Engineer: The target is a DUF4160 domain-containing protein from Bifidobacterium, possibly one domain of it: MPGLYRIGGFLIYFWVNESNEPIHVHVARGKQSPAAAKFWILQNGDVRMEKASPDMSAKEIRGITDFLRSVAPDIVMTWQEVFGYVRFYD
The starting antibody has a heavy chain (HC) and a light chain (LC), each numbered straight along its own sequence: VH: EVQLEESGPELVKPGASVKISCKASGYSFTEYFLNWLRQKPGQGLEWIGWVFVSYIRQNEKFKDKATLTADTSSSIVYMHLSSLTSDDNAVYFCTRRLSPVTEDYWGEGTLLTVSS VL: DILMTQTPLSLPVSLGDQASISCRSSQSLLGYNGHDLLEWYLQKPGQSPTLLIYKASNRASGVPDRFSGSGSGTDFTLKISRVEAEDLGVYYCFQSLKIPFTFGAGTKLEVK

The predicted pose of the binder on its target:
């Protein structure tokens, strides 16, 4: 499965079989991982981390969060293309 | 039943501005994207942009021409077109394109005529 | 921007003929989950466009089975097995993979 983005050694992705889930992405170093961080994409354009990864420093978390905010419209579009709908955590 | 009701035809002078609307009904407005397209007389279709809740993306070609907004409480999306010239003569469509869906919904189109 | 090239631009037919329209994209249209984000629309005179095919090969609701879409990546085809009078109009291919979303120039299907 391709990722949405590869940046700073991280893979950003979501699973295509996640029905009825609020829109979110996983972030893992290198490849997909059960220990991936999880971020909600919010209705107002903000992003919120639900689950941290032990492989990410605080600086890396801030950098990824800023990046996700900047590309949130594109993530929303891709999620809609996959699932046909978008529901937000908030 | 899903309906997209566009505002009626506009006849305007060069240099003016106009605000075209698309009112959605029959579905959950906040769950689906609405798109604006343009079709000049005798020509093909051009994508202008989409609006979804607070998210907006648009064709860079129209960054100085079109401003897209939405009023979620009334289920209306708007397109403000500025500094109008005869190059803006077209029918402007709103559409709910569903993906991966089996059907689409279109407004009837808004004819814009810019003449002196 | 992804360029969408349709051929032919004009396709004169007799009713009952088979028709075939080509659309080529300047980049692959494969989306995140492996589907081609390529659609076909028909616009009849004086009307809004209507969806015929989505994801390259799936017929939209209510579309007759004489319409079929095929292709992948950058090369796509729309076929009409037996053209009827109601099929006349302009056919557009459309990509929704990358902003700006883009249409082909259109193919006018008309009686010769």
């Amino acid at each position: 499965m391709p990722g949405l983005y590869r940046i700073g050694g991280f893979l950003i992705y979501f699973w295509v079989n996640e029905s009825n889930e609020p829109i979110h992405v996983h972030v893992a170093r290198g490849k997909q991982s059960p220990a991936a961080a999880k971020f909600w994409i919010l209705q107002n354009g903000d992003v919120r981390m639900e689950k941290a990864s032990p492989d990410m420093s605080a600086k890396e978390i801030r950098g990824i969060t800023d990046f996700l905010r900047s590309v949130a419209p594109d993530i929303v579009m891709t999620w809609q293309e996959v699932f046909g709908y978008v529901r937000f955590y908030d | 039943e899903v309906q997209l009701e566009e505002s009626g035809p506009e006849l305007v002078k060069p240099g003016a501005s106009v605000k075209i609307s698309c009112k959605a009904s029959g579905y959950s407005f906040t769950e689906y994207f609405l798109n604006w397209l343009r079709q000049k007389p005798g020509q093909g279709l051009e994508w202008i942009g989409w609006v979804f809740v607070s998210y907006i993306r648009q064709n860079e070609k129209f960054k100085d021409k079109a401003t897209l907004t939405a009023d979620t409480s009334s289920s209306i999306v708007y397109m403000h077109l500025s500094s109008l010239t005869s190059d803006d003569n077209a029918v402007y469509f709103c559409t709910r394109r569903l993906s991966p869906v089996t059907e689409d919904y279109w407004g009837e189109g808004t004819l814009l005529t810019v003449s002196s | 921007d992804i360029l969408m090239t349709q051929t032919p631009l004009s396709l004169p037919v007799s009713l009952g003929d088979q028709a075939s329209i080509s659309c080529r994209s300047s980049q692959s249209l494969l989306g995140y989950n492996g589907h081609d984000l390529l659609e076909w629309y028909l616009q009849k005179p004086g009307q809004s466009p209507t969806l015929l095919i989505y994801k390259a090969s799936n017929r939209a609701s209510g579309v007759p089975d004489r319409f079929s879409g095929s292709g992948s990546g950058t090369d796509f085809t729309l076929k009409i097995s037996r053209v009827e009078a109601e099929d006349l109009g302009v056919y557009y291919c459309f990509q929704s993979l990358k902003i700006p979303f883009t249409f082909g120039a259109g193919t006018k299907l008309e009686v010769k």

Analyst: Nothing here has been measured at the bench: the structures, the contacts and every effect on binding are computer predictions.

Engineer: First step, in the CDR-H3 loop: HC Ser99→Lys, a small polar side chain for a long, positively charged one. True or false: this variant outperforms the starting design in binding the target?

Analyst: False; the two are predicted to tie. In the starting design, Ser99 meets target Gly84 through a hydrogen bond between the two backbones. With Lys99 that bond is gone, and the new side chain makes only slight contact with target Gln80 and Gly84. The likely reason for the tie is that the serine side chain was contributing little, so there was little to lose. The starting design stays the working design.

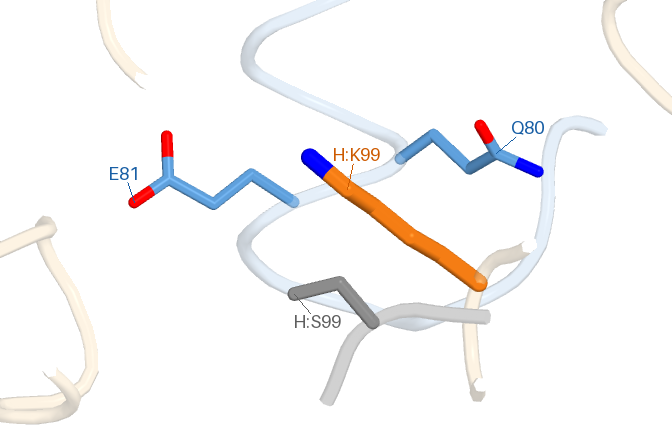
HC Ser99→Lys near target Gln80 and Glu81, with the old side chain in gray, the new one in orange and the target's residues in blue. The close-ups each come from a single predicted structure, whose polar contacts are dashed; the text follows the consensus of the predictions, so the two can differ.

Engineer: Next, two swaps together: HC Phe52→Asp + HC Ser99→Arg. The first puts an acid in place of an aromatic ring in CDR-H2, and the second puts a positive charge in CDR-H3. Does the pair disrupt the binder's association with the target?

Analyst: Yes, and severely, by prediction. Phe52 starts out against target Val76, Val86 and Phe88, a nonpolar patch. For the double variant, the model finds no placement it can trust, so there are no new contacts to interpret. A negative charge facing that patch is a plausible cause, but the swaps are not tested apart. Lys99 alone tied, which hints that position 99 tolerates a positive charge, though it doesn't clear arginine. Neither swap is kept.

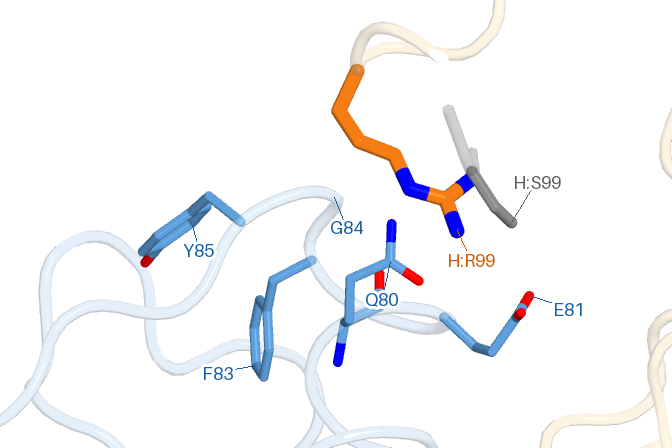
HC Ser99→Arg, laid onto the earlier design's pose, near target Gln80, Glu81, Phe83, Gly84 and Tyr85.

Engineer: Over to the light chain and CDR-L1: LC Tyr32→Thr, a large aromatic side chain for a small polar one. Does it render the binder less effective?

Analyst: Yes, it is predicted to be plainly less effective. Tyr32 lies across target Met1, Gly3, Leu4, Phe14, Val16, Thr78 and Val82, and its side chain hydrogen-bonds to the backbone of Phe14. Thr32 keeps none of that. It rests on Pro2 and forms hydrogen bonds with Glu81, through both its backbone and its side chain. Neighboring LC Asn33 also loses its contact with Val16. The new polar bonds apparently don't make up for the lost aromatic surface. The working design keeps Tyr32.

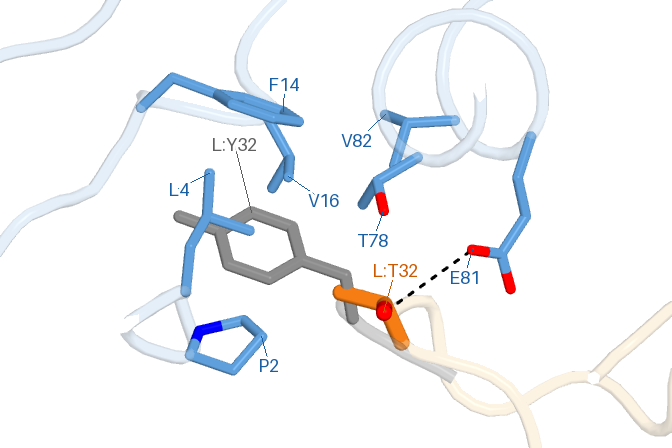
LC Tyr32→Thr near target Pro2, Leu4, Phe14, Val16, Thr78, Glu81 and Val82.

Engineer: Back to CDR-H2, with HC Ser54→Arg. True or false: this longer, charged side chain outperforms the working design?

Analyst: False; a tie is predicted. The Ser54 side chain hydrogen-bonds to the backbone of target Gln43. Arg54 gives that up and lies against Asn44 instead. One modest polar contact seems to be exchanged for another, and the swap is not carried forward.

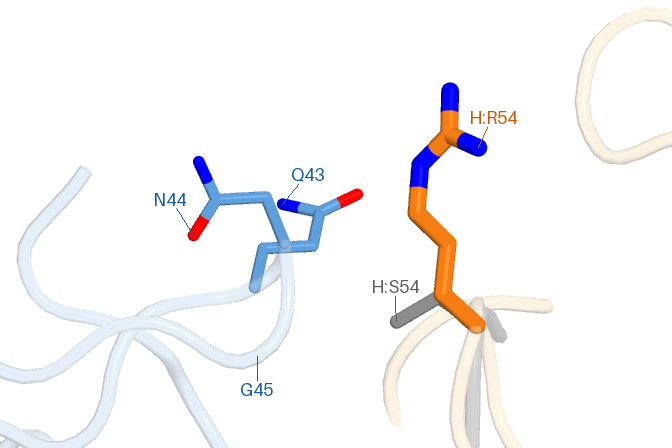
HC Ser54→Arg near target Gln43, Asn44 and Gly45.

Engineer: LC position 32 again, this time with almost no side chain: LC Tyr32→Ala. Does that disrupt association with the target?

Analyst: Yes, association is predicted to weaken plainly. Ala32 keeps only a hydrogen bond from its backbone to target Glu81. The broad contact with the target's nonpolar residues disappears, as does the bond to Phe14, and Asn33 again loses Val16. Alanine and threonine are both small and lack a ring, so the likeliest common cause is the missing aromatic side chain. Tyr32 stays.

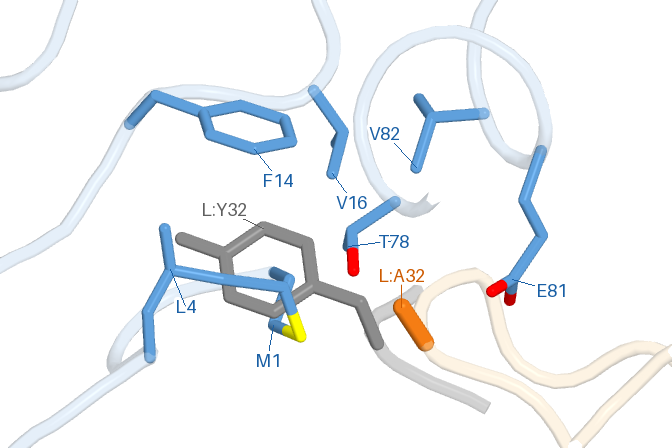
LC Tyr32→Ala near target Met1, Leu4, Phe14, Val16, Thr78, Glu81 and Val82.

Engineer: Another try at HC position 54: Ser54→Tyr, a bulky aromatic this time. Is the binder less effective for it?

Analyst: No; it is predicted to be equally effective. The hydrogen bond to the Gln43 backbone is lost, but the tyrosine lies against Gln43 itself. Small, charged and aromatic side chains all come out level here, which suggests that position 54 isn't demanding. The working design is unchanged.

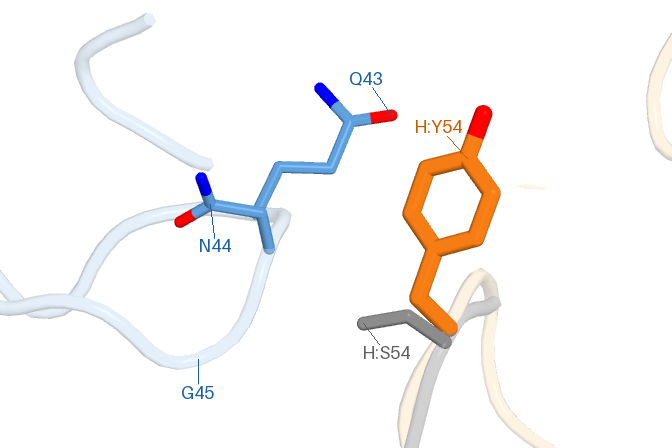
HC Ser54→Tyr near target Gln43, Asn44 and Gly45.

Engineer: Now CDR-L3: LC Ile99→Tyr, a greasy side chain for a larger one with a hydroxyl. True or false: it outperforms the working design?

Analyst: False; it is predicted to underperform plainly. Ile99 touches target Met77, a match of two nonpolar side chains. Tyr99 leaves Met77 and settles against Asp74, which is charged. LC Tyr32 also loses its contact with Val82. Trading a nonpolar partner for an acidic one probably costs more than the extra size returns. Ile99 stays.

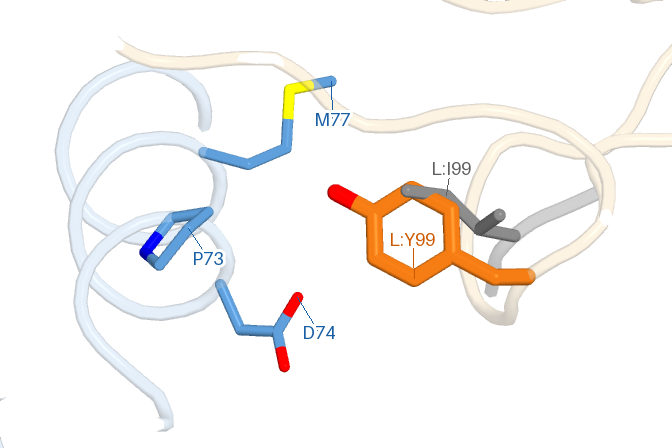
LC Ile99→Tyr near target Pro73, Asp74 and Met77.

Engineer: A pair across both chains: HC Arg57→Tyr + LC Leu37→Phe. One removes a positive charge from CDR-H2, and the other enlarges a nonpolar side chain in CDR-L1. Does the pair disrupt association?

Analyst: Yes, the predicted loss is large. Arg57 lies on target Pro73 and forms a salt bridge with Asp74. Tyr57 still touches both residues, but the salt bridge is gone. On the light chain, Phe37 rests on Glu81 just as Leu37 did. LC Tyr32 shifts too, losing Met1, Gly3 and its bond to Phe14 while gaining Pro2. Losing the charged partner for Asp74 may matter, but neither swap is tested alone, so the blame can't be assigned. Both are dropped.

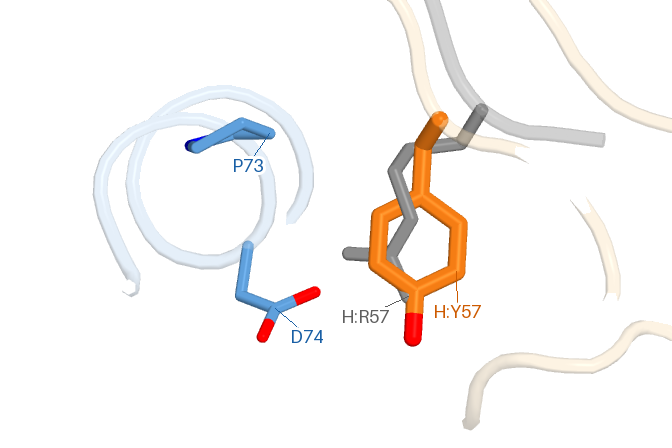
HC Arg57→Tyr near target Pro73 and Asp74.

Engineer: Staying in CDR-H2: HC Tyr55→His, a smaller and more polar ring. Does it leave the binder less effective?

Analyst: Yes, plainly less effective, by prediction. The Tyr55 side chain hydrogen-bonds to the backbone of target Leu42 and Gly45, and lies against Gly45, Ala72, Pro73, Val76 and Phe88. His55 keeps the Leu42 bond and the contacts with Pro73, Val76 and Phe88, but loses Gly45 and Ala72. HC Arg57 gains a hydrogen bond to the backbone of Ser70, evidently not enough to compensate. The smaller ring probably covers this patch less well. Tyr55 stays.

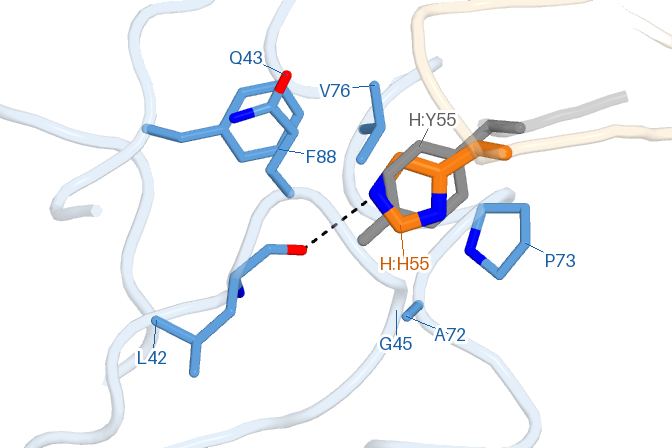
HC Tyr55→His near target Leu42, Gln43, Gly45, Ala72, Pro73, Val76 and Phe88.

Engineer: Another pair: HC Phe33→Ser + HC Arg57→Gln. That replaces an aromatic in CDR-H1 with a small polar residue, and a charged side chain in CDR-H2 with a neutral polar one. True or false: the pair outperforms the working design?

Analyst: True; it is predicted to be plainly better. Phe33 had been against target Val76, Met77 and Gln80. Ser33 gives up that nonpolar contact and hydrogen-bonds to Gln80. Gln57 stays on Pro73 and replaces the salt bridge to Asp74 with a hydrogen bond.

Engineer: Which swap deserves the credit?

Analyst: The predictions can't say, because the two are never separated. Both new side chains do find polar partners, which may help. HC Tyr55 loses its bond to Gly45 here, so that bond can't be essential. Ser33 and Gln57 both join the working design.

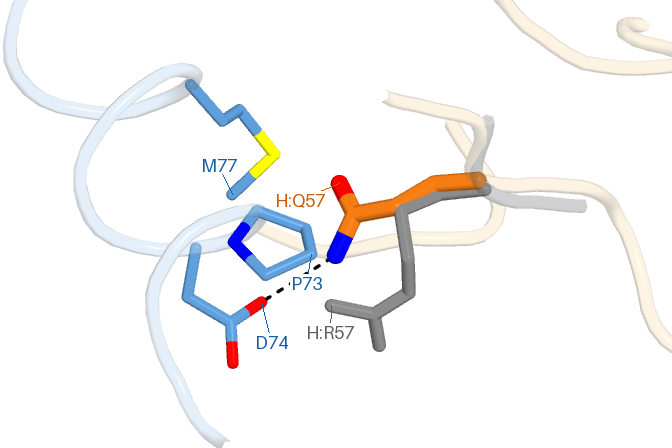
HC Arg57→Gln near target Pro73, Asp74 and Met77.

Engineer: With those two in place, LC Tyr32→Thr comes up again. Does it disrupt association in this new setting?

Analyst: Yes, and the predicted loss is now large. Tyr32 still covers Gly3, Leu4, Phe14, Val16, Thr78 and Val82, and still bonds to the Phe14 backbone. Thr32 has only faint contact with Pro2, Thr78 and Glu81, without the hydrogen bonds to Glu81 it made before. LC Asn33 loses Val16 once more. The inference is the same: a small polar side chain can't replace the ring. Tyr32 stays.

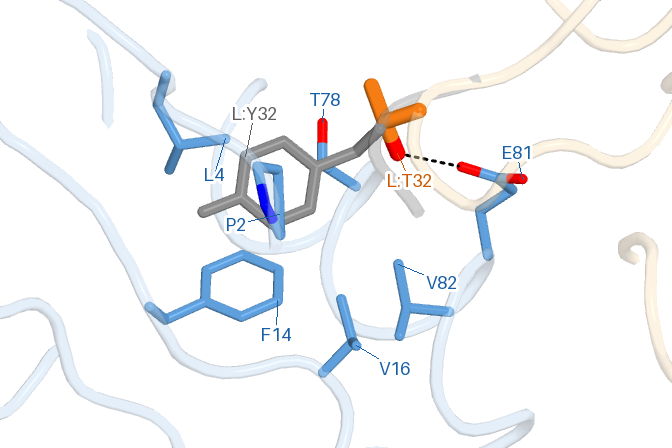
LC Tyr32→Thr in the updated design, near target Pro2, Leu4, Phe14, Val16, Thr78, Glu81 and Val82.

Engineer: Next door in CDR-L1: LC Asn33→Asp, nearly the same size but negatively charged. Is the binder less effective?

Analyst: No; equally effective, by prediction. Asp33 touches Val16 and Val82 just as Asn33 did. Elsewhere, HC Ser33 loses its bond to Gln80 and LC Tyr32 loses Val82, while HC Val53 gains Phe88. The similar size of the two side chains probably explains the unchanged local contacts. The working design keeps Asn33.

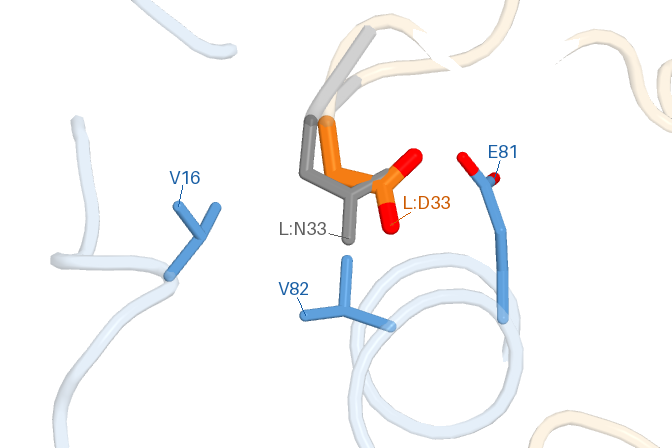
LC Asn33→Asp near target Val16, Glu81 and Val82.

Engineer: HC position 52 returns, alone this time: Phe52→Leu, which is smaller and not aromatic but still nonpolar. True or false: it outperforms the working design?

Analyst: True; a plain improvement is predicted. Leu52 keeps Val86 and Phe88 and lets go of Val76, which HC Trp50 now touches. HC Val53 reaches Phe88, and HC Glu31 forms a salt bridge with target Arg87. Leucine still offers this patch a nonpolar surface, and its smaller size may let the neighbors fit better. Leu52 joins Ser33 and Gln57 in the working design.

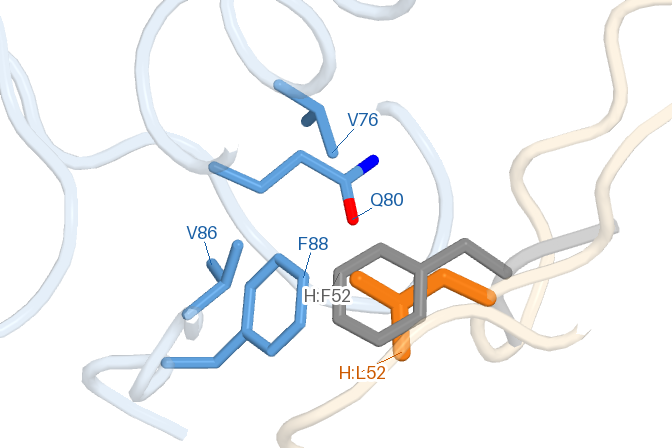
HC Phe52→Leu near target Val76, Gln80, Val86 and Phe88.

Engineer: Two swaps at positions with no steady target contact: HC Ile56→Lys + LC His35→Asp, adding a charge in CDR-H2 and another in CDR-L1. Does the pair disrupt association?

Analyst: No, association is predicted to be unaffected. Lys56 just grazes target Pro73, and Asp35 touches nothing steadily. LC Asn33 loses Val82, with no visible penalty. The likely reason is simply distance from the target, though two small opposing effects could also cancel. Neither swap is adopted.

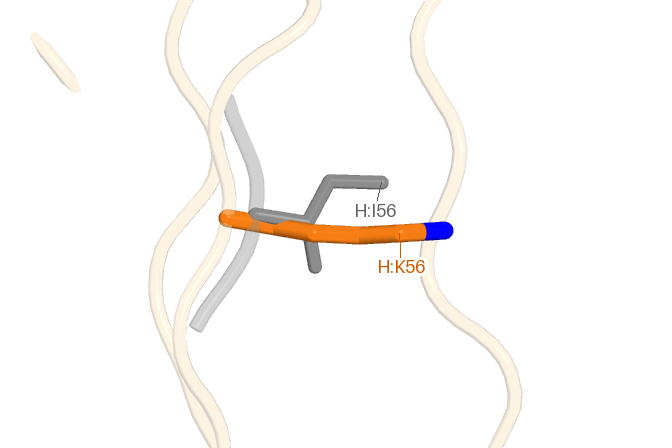
HC Ile56→Lys, with no target residue close enough to be drawn.

Engineer: In CDR-H1, HC Tyr32→Phe removes only a hydroxyl. Does that make the binder less effective?

Analyst: No; equally effective, by prediction. Phe32 lies against target Gly84 and Tyr85 exactly as HC Tyr32 did, so the ring seems to supply the contact and the hydroxyl little. The salt bridge between HC Glu31 and Arg87 disappears from the model without a predicted cost, so it shouldn't be given much weight. The working design stands.

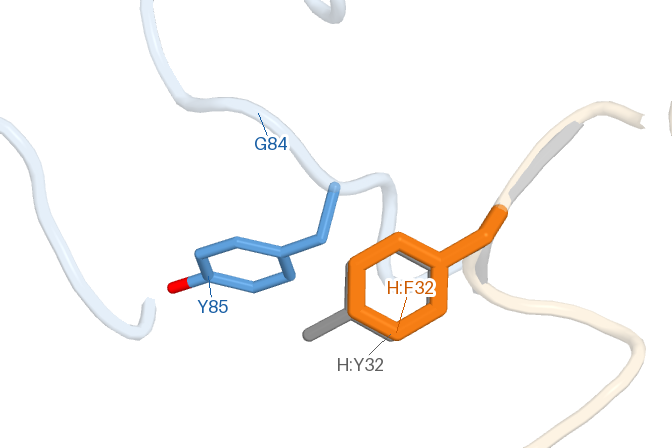
HC Tyr32→Phe near target Gly84 and Tyr85.

Engineer: A pair that restores one starting residue: HC Gln57→Arg + LC Tyr32→Thr. True or false: it outperforms the working design?

Analyst: False; it is predicted to be plainly worse. Arg57 stays on Pro73 and regains the salt bridge to Asp74, and LC Ile99 touches Met77. Thr32, though, has only hydrogen bonds to Glu81, from backbone and side chain, and LC Asn33 loses both Val16 and Val82. Losing the tyrosine ring is the likelier cause, since that swap fails alone in two earlier settings. The effect of Arg57 here remains unknown. Both are set aside.

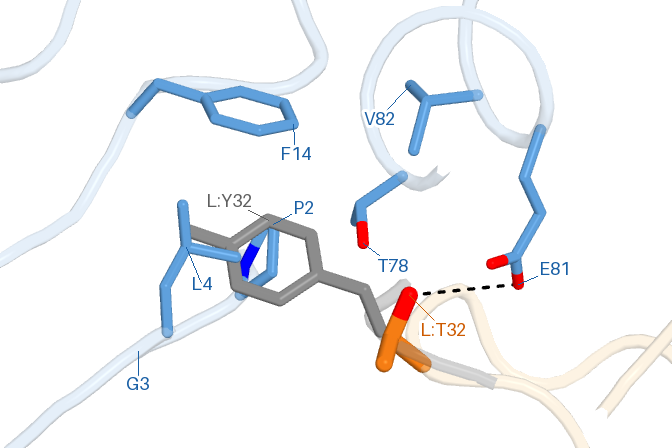
LC Tyr32→Thr, tested alongside HC Gln57→Arg, near target Pro2, Gly3, Leu4, Phe14, Thr78, Glu81 and Val82.

Engineer: And CDR-H3 again: HC Ser99→Asn, a slightly larger polar side chain. Does it disrupt association?

Analyst: No, association is predicted to be unaffected. Both Ser99 and Asn99 have only marginal contact with target Gly84, so there is little for the swap to change. Ser99 stays.

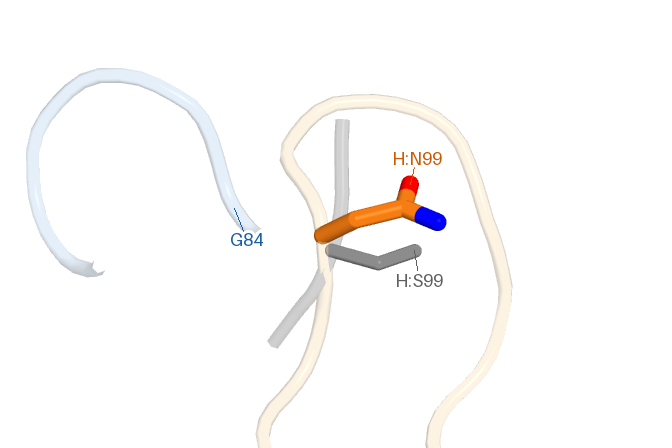
HC Ser99→Asn near target Gly84.

Engineer: So which design comes out on top?

Analyst: The one carrying HC Phe33→Ser, HC Phe52→Leu and HC Arg57→Gln. It is predicted to be far better than the start, and its modelled interface is a confident one.
Final design: VH: EVQLEESGPELVKPGASVKISCKASGYSFTEYSLNWLRQKPGQGLEWIGWVLVSYIQQNEKFKDKATLTADTSSSIVYMHLSSLTSDDNAVYFCTRRLSPVTEDYWGEGTLLTVSS VL: DILMTQTPLSLPVSLGDQASISCRSSQSLLGYNGHDLLEWYLQKPGQSPTLLIYKASNRASGVPDRFSGSGSGTDFTLKISRVEAEDLGVYYCFQSLKIPFTFGAGTKLEVK

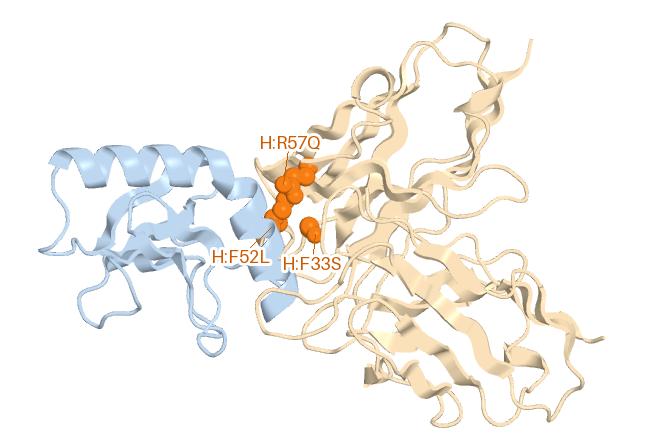
The whole final complex, with the target in pale blue, the binder in pale orange and the side chains that differ from the start as orange spheres.

Engineer: What does this target want from a binder?

Analyst: The predictions favor a large aromatic at LC 32, where tyrosine covers the nonpolar surface around Leu4, Phe14, Val16 and Val82. Threonine and alanine both fall short there. They favor tyrosine over histidine at HC 55, against Gly45, Ala72, Pro73, Val76 and Phe88. At HC 52, facing Val86 and Phe88, they favor a nonpolar side chain, with leucine ahead of phenylalanine. Aspartate there is best avoided, though it was only tried alongside another swap.

Engineer: And the polar positions?

Analyst: Serine at HC 33, near Gln80, and glutamine at HC 57, near Asp74, look good as a pair; their separate shares are unknown. Tyrosine at HC 57 is doubtful, since it failed only in company. At LC 99, isoleucine is favored over tyrosine, though its contact with Met77 isn't a steady feature of the final model. HC 54 and HC 99 tolerate most of what was tried, with arginine at HC 99 unresolved, so changes there promise little. The best guide is to keep the broad aromatic and nonpolar contacts first, then match polar side chains to Gln80 and Asp74.